# Tuning a nanobody against the RNA polymerase subunit Rpo11

Target, DNA-directed RNA polymerase subunit Rpo11 from Nitrososphaerota (possibly one domain of it): MKAELENYKSNEVNLNVSEDISILYIVQHELLNQKEVEFAGVVLKHQLKEDFSFRIVTKKSKPLDVLHKALQSSSDNAVKVKEMIESEINKEKSAGSA

Starting nanobody: QVQLVESGGGLVQPGGSLRLSCAASGFTISDYATTWVRQAPGKGPEWIATILRSGSTLYDDSTKGRFTISRDNAKNTLYLQMTSLKPEDTALYYCAKGRYKHFFDFYGADYYRGPGTQVTVSS

Modelled complex:
């Protein structure tokens, strides 16, 4: 995955993303939960090149601070899921040994 | 039930102007980011513009300066004002509403749209 900032403004950032935009969908939920996010969306720049534009518009906060918070939250959630899965694996090992 | 019905398309000469309308029902248009999209024969859909809940507007670079998105909240209607029309603007134009109020996923196809209105720019 490659990502570049484009059209950065005081309350707006655009990320050009190529190859794989799955990370943008992962952070989408966290972005939607922030009151400072007025808009977040994935738009097509070049369909044949699979180049995507990810636009974030905020009310007052800096868009990169909002994005950073959403990325941190997404990382924390992934760790929580990992820990839950590890717990279930350990339960299955114990049940199978019993 | 969410419905979107586009109108205002037609045949127009190069350099001409048109205003498209999108009548919305089943939701309040000012509560959602709403979008104009076009699709020419044999091509994929192309995002044009989005008007945000705040009234702020976002445009694709290819039509910026020629096309203007707006809405009338009292009529629950979205508009696209097109000027300086070119033959490459020939397409089916439709309005769209995403599942979420402040998020639009153009690629996920998780949005509501109307049947569209045809715009043909030809001599």
């Amino acid at each position: 995955m490659k990502a570049e900032l484009e059209n950065y403004k005081s309350n707006e950032v655009n990320l050009n993303v190529s190859e794989d935009i799955s990370i943008l969908y992962i952070v989408q939920h966290e972005l939607l939960n922030q009151k400072e996010v007025e808009f977040a969306g994935v738009v097509l720049k070049h369909q044949l090149k699979e180049d995507f534009s990810f636009r974030i518009v905020t009310k007052k906060s800096k868009p990169l601070d909002v994005l950073h918070k959403a990325l941190q939250s997404s990382s924390d959630n992934a760790v929580k899921v990992k820990e839950m899965i590890e717990s279930e694996i350990n339960k299955e090992k114990s049940a199978g040994s019993a | 039930q969410v419905q979107l019905v586009e109108s205002g398309g037609g045949l127009v000469q190069p350099g001409g102007s048109l205003r498209l309308s999108c009548a919305a029902s089943g939701f309040t248009i000012s509560d959602y980011a709403t979008t104009w999209v076009r699709q020419a024969p044999g091509k994929g859909p192309e995002w044009i513009a989005t008007i945000l809940r705040s009234g702020s507007t976002l445009y694709d670079d290819s039509t910026k300066g020629r096309f203007t998105i707006s809405r009338d909240n009292a009529k629950n209607t979205l508009y696209l004002q097109m000027t300086s029309l070119k033959p490459e603007d020939t397409a089916l134009y439709y309005c769209a509403k995403g599942r979420y109020k402040h998020f639009f996923d153009f690629y996920g196809a998780d949005y509501y749209r109307g049947p569209g209105t045809q715009v043909t720019v030809s001599s």

The site on the target combined a helical face (I21, Y25, Q28, L32) with a strand running from E38 to K45 and nearby strand residues such as R55 and V57. Numbering is sequential along each chain and follows no antibody scheme. All structures and binding outcomes here were computed, not measured.

## 1. D105->N/F106->V

The first mutant removed a charge and an aromatic ring from CDR3. The old residues had no assignable contacts, because the starting nanobody could not be placed reliably on the target.

Note that this pair improved predicted affinity, making it the baseline. Binder N105 lay against target Y25 and V42 and hydrogen-bonded to Q28 and the V42 backbone, while binder V106 paired backbones with target V42. An amide can donate hydrogen bonds where a carboxylate cannot, which may have helped, although neither change was tested alone.

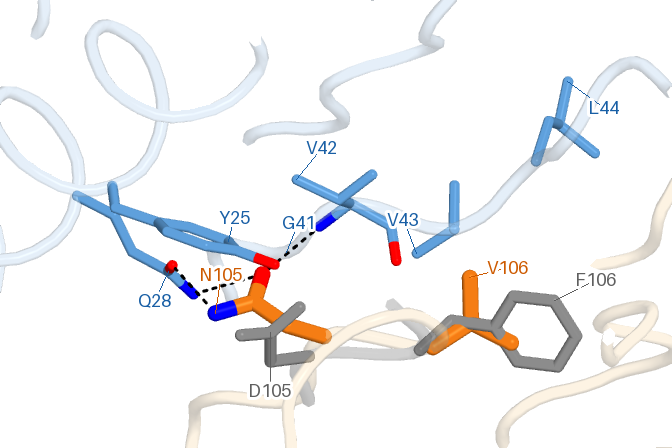
D105->N/F106->V near target Y25, Q28 and V42, with old side chains gray, new ones orange and target residues blue. In every panel, a dashed line is a polar contact in that particular model; the text follows the consensus of the predictions, so the two can differ.

## 2. S54->D/F104->D

In CDR2, S54 had hydrogen-bonded to target E38. In CDR3, F104 had rested on target F39 and paired backbones with V42.

Predicted binding deteriorated sharply, and the baseline stayed. No reliable complex emerged. Plausibly, one new carboxylate repelled target E38 and the other was a poor partner for the nonpolar F39.

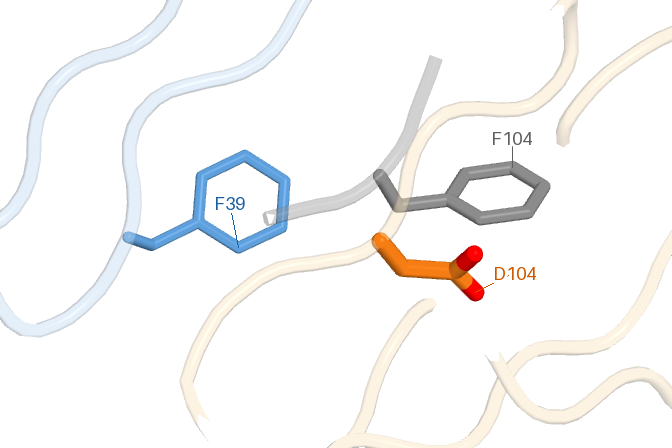
F104->D beside target F39.

## 3. L58->V/F104->Y

Binder L58, in CDR2, and F104 had both touched target F39, with the leucine also reaching target V57.

For this variant, modelled binding strength shrank drastically, so it was dropped. With no trustworthy placement, contacts could not show whether the shorter side chain or the added hydroxyl was responsible.

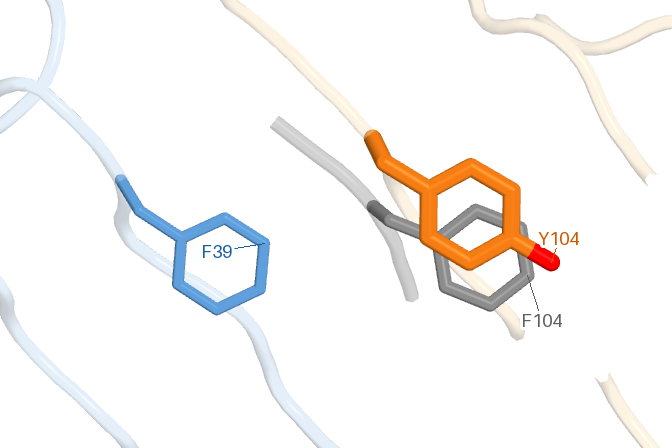
F104->Y next to target F39.

## 4. L52->Q

L52 in CDR2 had leaned on target E38 and F39.

This single change greatly weakened predicted affinity and was discarded. The nanobody no longer docked convincingly, suggesting that a polar amide was a poor substitute for leucine over the target's aromatic ring.

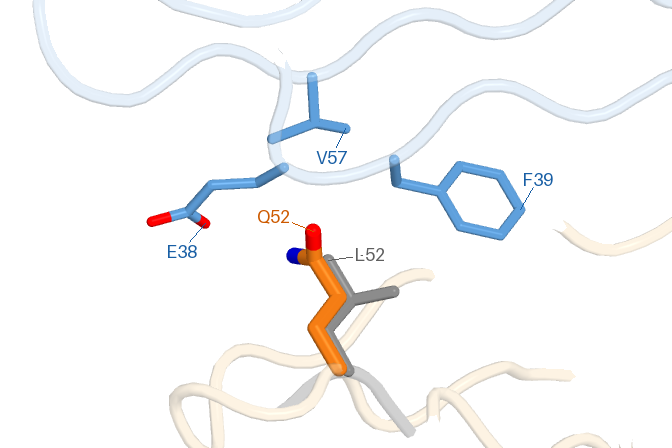
L52->Q with target E38, F39 and V57.

## 5. F104->I/N105->P/G108->V

Binder F104 had engaged target F39 and V42, binder N105 had contacted target Y25, Q28 and V42, and binder G108 had grazed target Y25.

Computed binding deteriorated severely after these CDR3 changes, and the baseline stood. No dependable pose remained. Proline lacks both asparagine's side-chain amide and a backbone NH, making it a reasonable but unproven suspect.

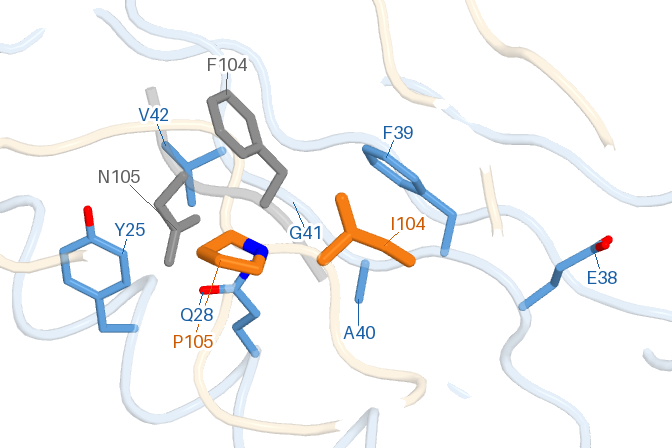
F104->I/N105->P among target Y25, Q28, F39 and V42.

## 6. F103->S

The ring of CDR3's F103 had contacted Q28, L31 and L32 on the target helix and A40 on the strand.

For the serine variant, predicted binding strength grew, and it became the baseline. S103 touched only target L32, and binder H102 shifted its packing from target V37 to L32. The ring may have crowded the space between helix and strand despite its many contacts.

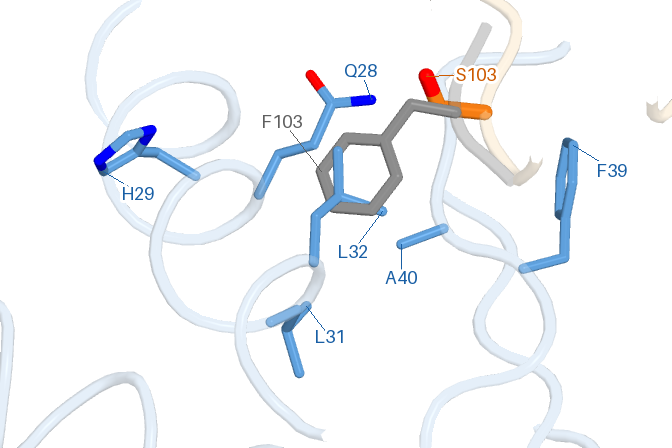
F103->S with target Q28, L31, L32 and A40.

## 7. Y100->H/H102->R/V106->L

In CDR3, Y100 had lacked a steady partner. Binder H102 had touched target L32, hydrogen-bonded to its backbone and paired backbones with A40. Binder V106 had paired with target V42 and touched V43.

Together these changes improved predicted affinity and were carried forward. Binder H100 reached target L32. R102 kept the histidine's contacts, adding a hydrogen bond to the target V37 backbone and packing against E38, while binder L106 extended the backbone pairing to target L44. Elsewhere, binder L58 met target R55, and framework D60 formed a salt bridge with target K45. The loop apparently seated more fully along the strand, though the credit belonged to the set.

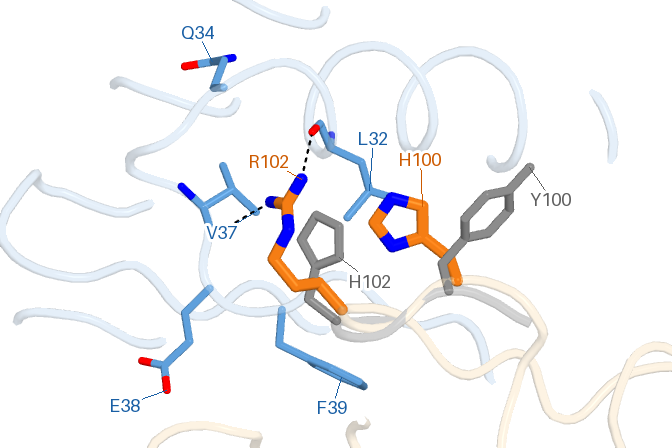
Y100->H/H102->R near target L32, V37 and E38.

## 8. N105->D/L106->F

Binder N105 had touched target Y25 and hydrogen-bonded to Q28 and the V42 backbone. Binder L106 had paired with target V42 and L44 and touched V43.

Predicted binding deteriorated on restoring these starting residues, so the baseline held. D105 hydrogen-bonded to target Y25 instead, and F106 touched target V43 and L44 without backbone pairing. The links from binder L58 and D60 to target R55 and K45 also vanished. Poorer strand pairing was a likely cause.

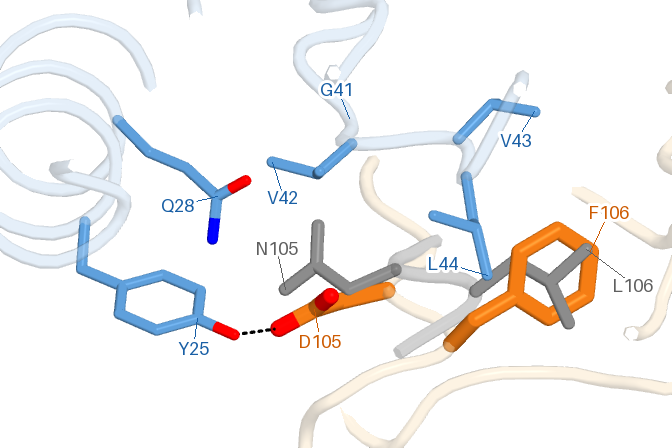
N105->D/L106->F along target Y25, Q28 and V42 to L44.

## 9. L58->T/Y59->R/F104->N

Binder L58 had covered target F39, R55 and V57, binder Y59 had skimmed target R55, and binder F104 had sat on target F39.

For this variant, expected binding strength shrank steeply, and it was set aside. Binder T58 gained a hydrogen bond to target E12 but lost F39 and V57, while R59 and N104 kept their predecessors' contacts. The salt bridge to target K45 and pairing with L44 disappeared. Thinner nonpolar cover over target F39 probably contributed.

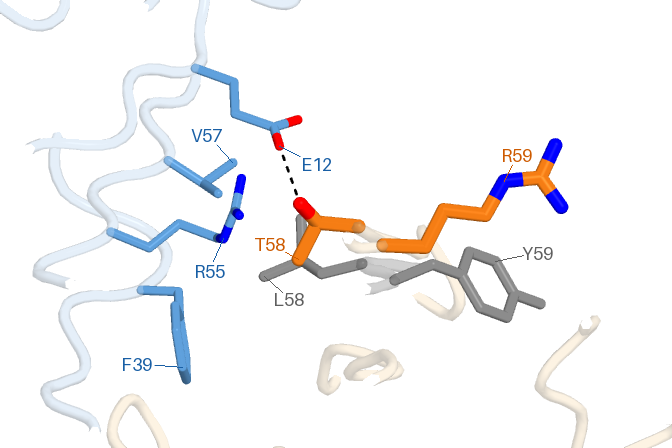
L58->T/Y59->R facing target E12, F39, R55 and V57.

## 10. S56->R/L58->H/Y107->T

In CDR2, S56 had brushed target E38, and L58 had lain on target F39, R55 and V57. In CDR3, Y107 had nestled against target I21, L44 and F52.

The combination weakened predicted affinity and was not kept. Binder R56 formed a salt bridge with target E38, and binder H58 and T107 hydrogen-bonded to target E12 and Y25, respectively. However, H58 missed target F39, and the bridge to target K45 broke. The new polar contacts seemingly could not compensate.

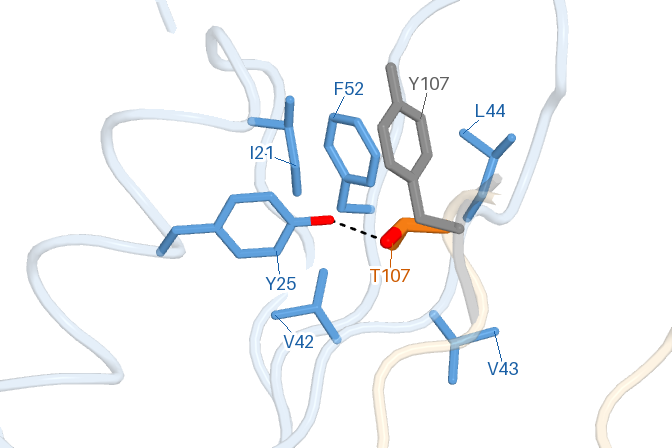
Y107->T among target I21, Y25, L44 and F52.

## 11. R102->F

Binder R102 had hydrogen-bonded to the backbones of target L32, V37 and A40 while lying against L32 and E38.

Modelled binding deteriorated, so arginine stayed. F102 retained the target E38 contact and A40 pairing but lost L32 and V37, and binder L58 left target R55. This spot likely favored a side chain able to donate hydrogen bonds to backbone carbonyls.

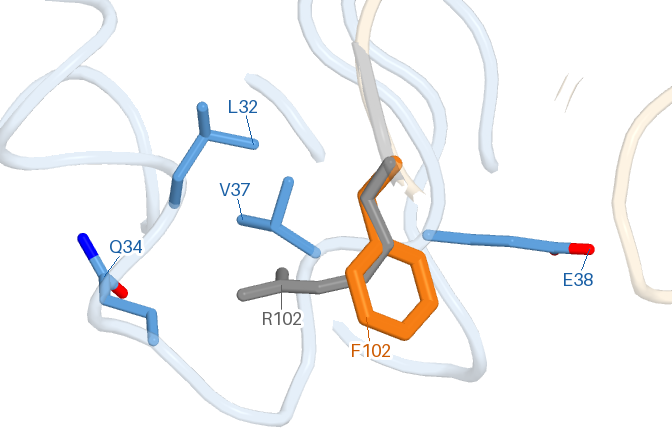
R102->F beside target L32, V37 and E38.

## 12. S56->R

Binder S56, which had only glanced off target E38, was now changed alone.

For this variant, predicted binding strength persisted at about the same level, and the baseline was retained. R56 hydrogen-bonded to the backbone of target T58, with no salt bridge this time. That pointed to the other two changes as the likelier trouble in mutant 10.

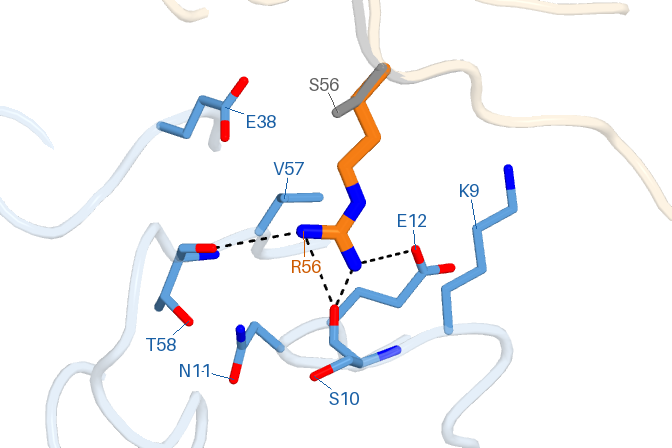
S56->R near target E12, E38 and T58.

## 13. S103->F

Binder S103 had touched just target L32.

Restoring phenylalanine greatly weakened predicted affinity, so serine remained. F103 contacted target Q28, L32 and A40, and binder F104 gained backbone pairing with target A40, but the bridge to target K45 was lost. In line with mutant 6, bulk here may have forced a less favorable seating.

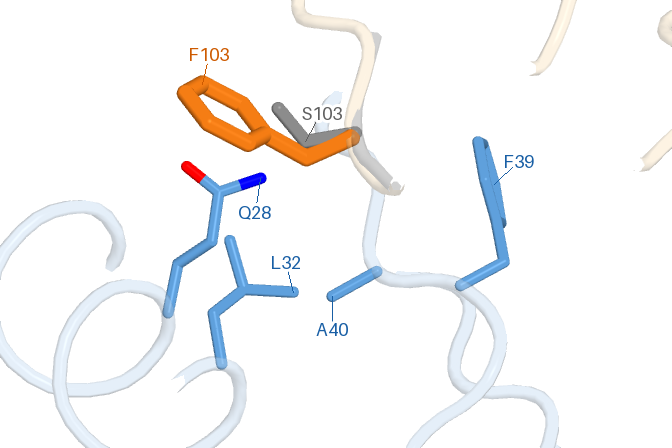
S103->F against target Q28, L32 and A40.

## 14. Y59->D/S103->I/N105->Q

Binder Y59 had scarcely reached target R55, S103 had touched target L32, and N105 had linked target Y25, Q28 and V42.

Computed binding deteriorated heavily, and the mutant was dropped. I103 pressed on target Q28, H29 and L32, while Q105 lost the hydrogen bond to target V42. Binder D60 switched its salt bridge from target K45 to R55. Extra bulk at 103 again looked suspect, although the longer amide could also have mattered.

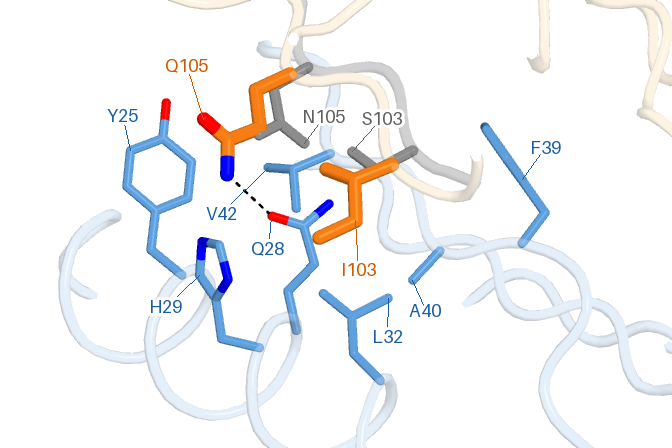
S103->I/N105->Q with target Y25, Q28, H29, L32 and V42.

## 15. R102->N/L106->F/Y111->F

Binder R102 had bonded to the target backbone at L32, V37 and A40, as had L106 at target V42 and L44. Y111, also in CDR3, had no lasting contact.

For this variant, predicted binding strength shrank markedly, leaving the baseline in place. N102 lost the bonds to target L32 and V37, perhaps being too short, and F106 lost pairing with target L44. F111 stayed unengaged, and the links to target R55 and K45 from binder L58 and D60 disappeared.

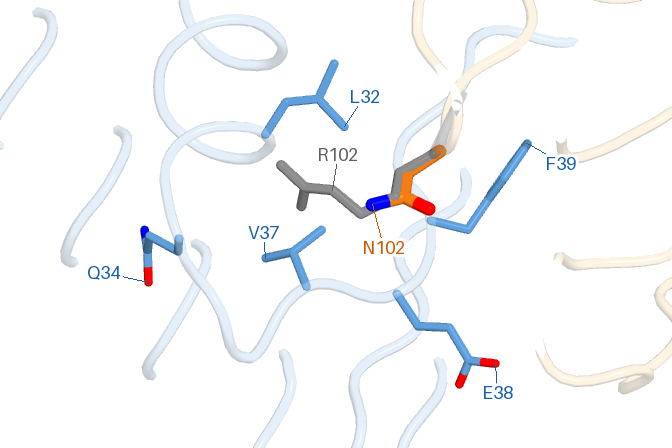
R102->N near target L32, V37 and E38.

## 16. S54->I

Binder S54 had formed a hydrogen bond with target E38.

This change left predicted affinity about as it was and was not adopted. I54 packed against target E38 in place of binder L52, and binder R53 gained a salt bridge to that glutamate. The serine's hydrogen bond therefore seemed replaceable.

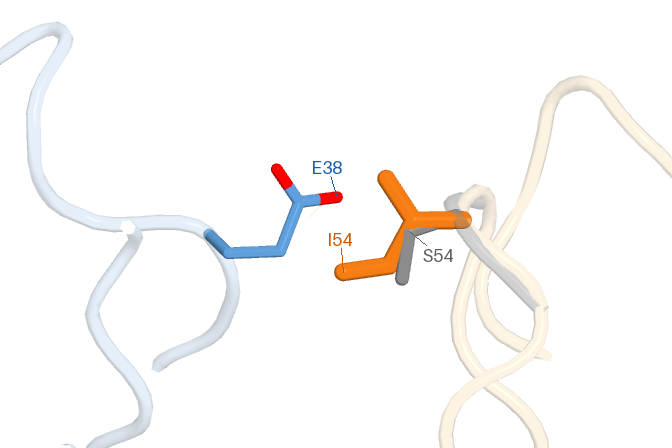
S54->I beside target E38.

## 17. F104->L

Binder F104 had lain on target F39 and paired backbones with V42.

Predicted binding deteriorated, so phenylalanine stayed. L104 kept both contacts, although the bridge to target K45 was lost. The local contacts did not explain the drop, but a flat ring may simply have fitted target F39 better.

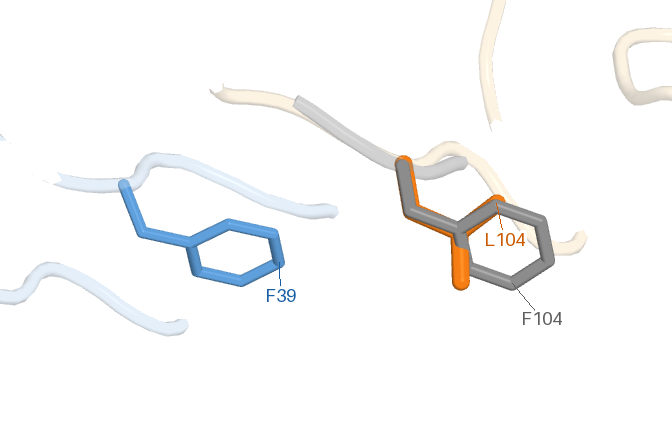
F104->L against target F39.

## 18. R99->K/S103->F/L106->P

In CDR3, R99 had made no stable contact, S103 had touched target L32, and L106 had run along target V42 to L44.

For this variant, modelled binding strength shrank sharply, and it was rejected. K99 remained unengaged, F103 met target Q28 and L32, and P106 hardly reached target V42. Binder N105 traded its hydrogen bond to target Q28 for one to Y25. Proline's missing NH probably disrupted strand pairing, on top of a phenylalanine already unfavorable alone.

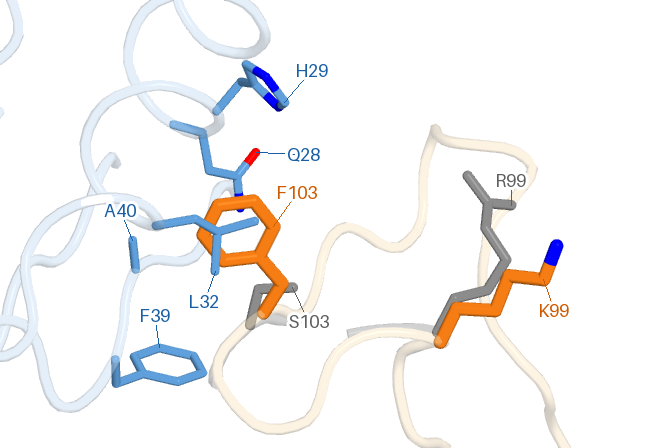
R99->K/S103->F with target Q28, L32 and A40.

## What this target wants from a binder

The best design was mutant 7, predicted to bind far better than the start and carrying Y100->H/H102->R/F103->S/D105->N/F106->L: QVQLVESGGGLVQPGGSLRLSCAASGFTISDYATTWVRQAPGKGPEWIATILRSGSTLYDDSTKGRFTISRDNAKNTLYLQMTSLKPEDTALYYCAKGRHKRSFNLYGADYYRGPGTQVTVSS

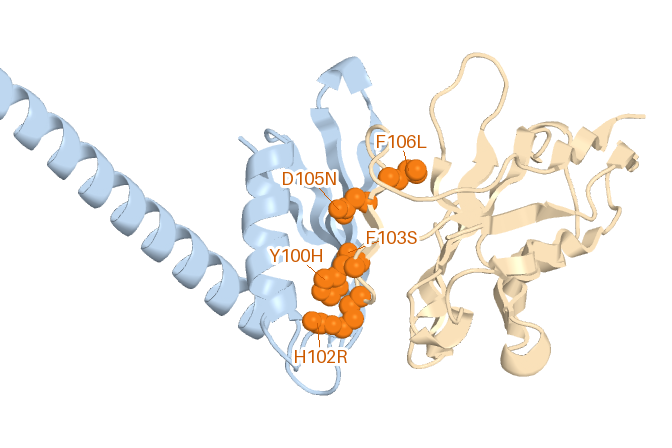
The final complex, with the target pale blue, the binder pale orange and side chains that differ from the start as orange spheres.

The predictions favored a CDR3 that paired its backbone with target A40, V42 and L44. Along that loop, they preferred a long hydrogen-bond donor at 102, a small residue at 103 and phenylalanine at 104. Asparagine at 105, leucine at 106 and tyrosine at 107 completed the best arrangement, though these were varied only alongside other changes.

They also favored nonpolar cover over target F39 and V57 from binder L52 and L58, with binder A33 and T50 also touching that ring. Framework W47 lay against target V43 and R55, and binder D60 bridged to target K45, a link that many poorer mutants lost. Binder positions 54 and 56 each tolerated a substitution.

The predictions argued against bulk at 103, polar replacements around target F39, proline in the pairing stretch, and trading backbone hydrogen bonds for extra side-chain contacts.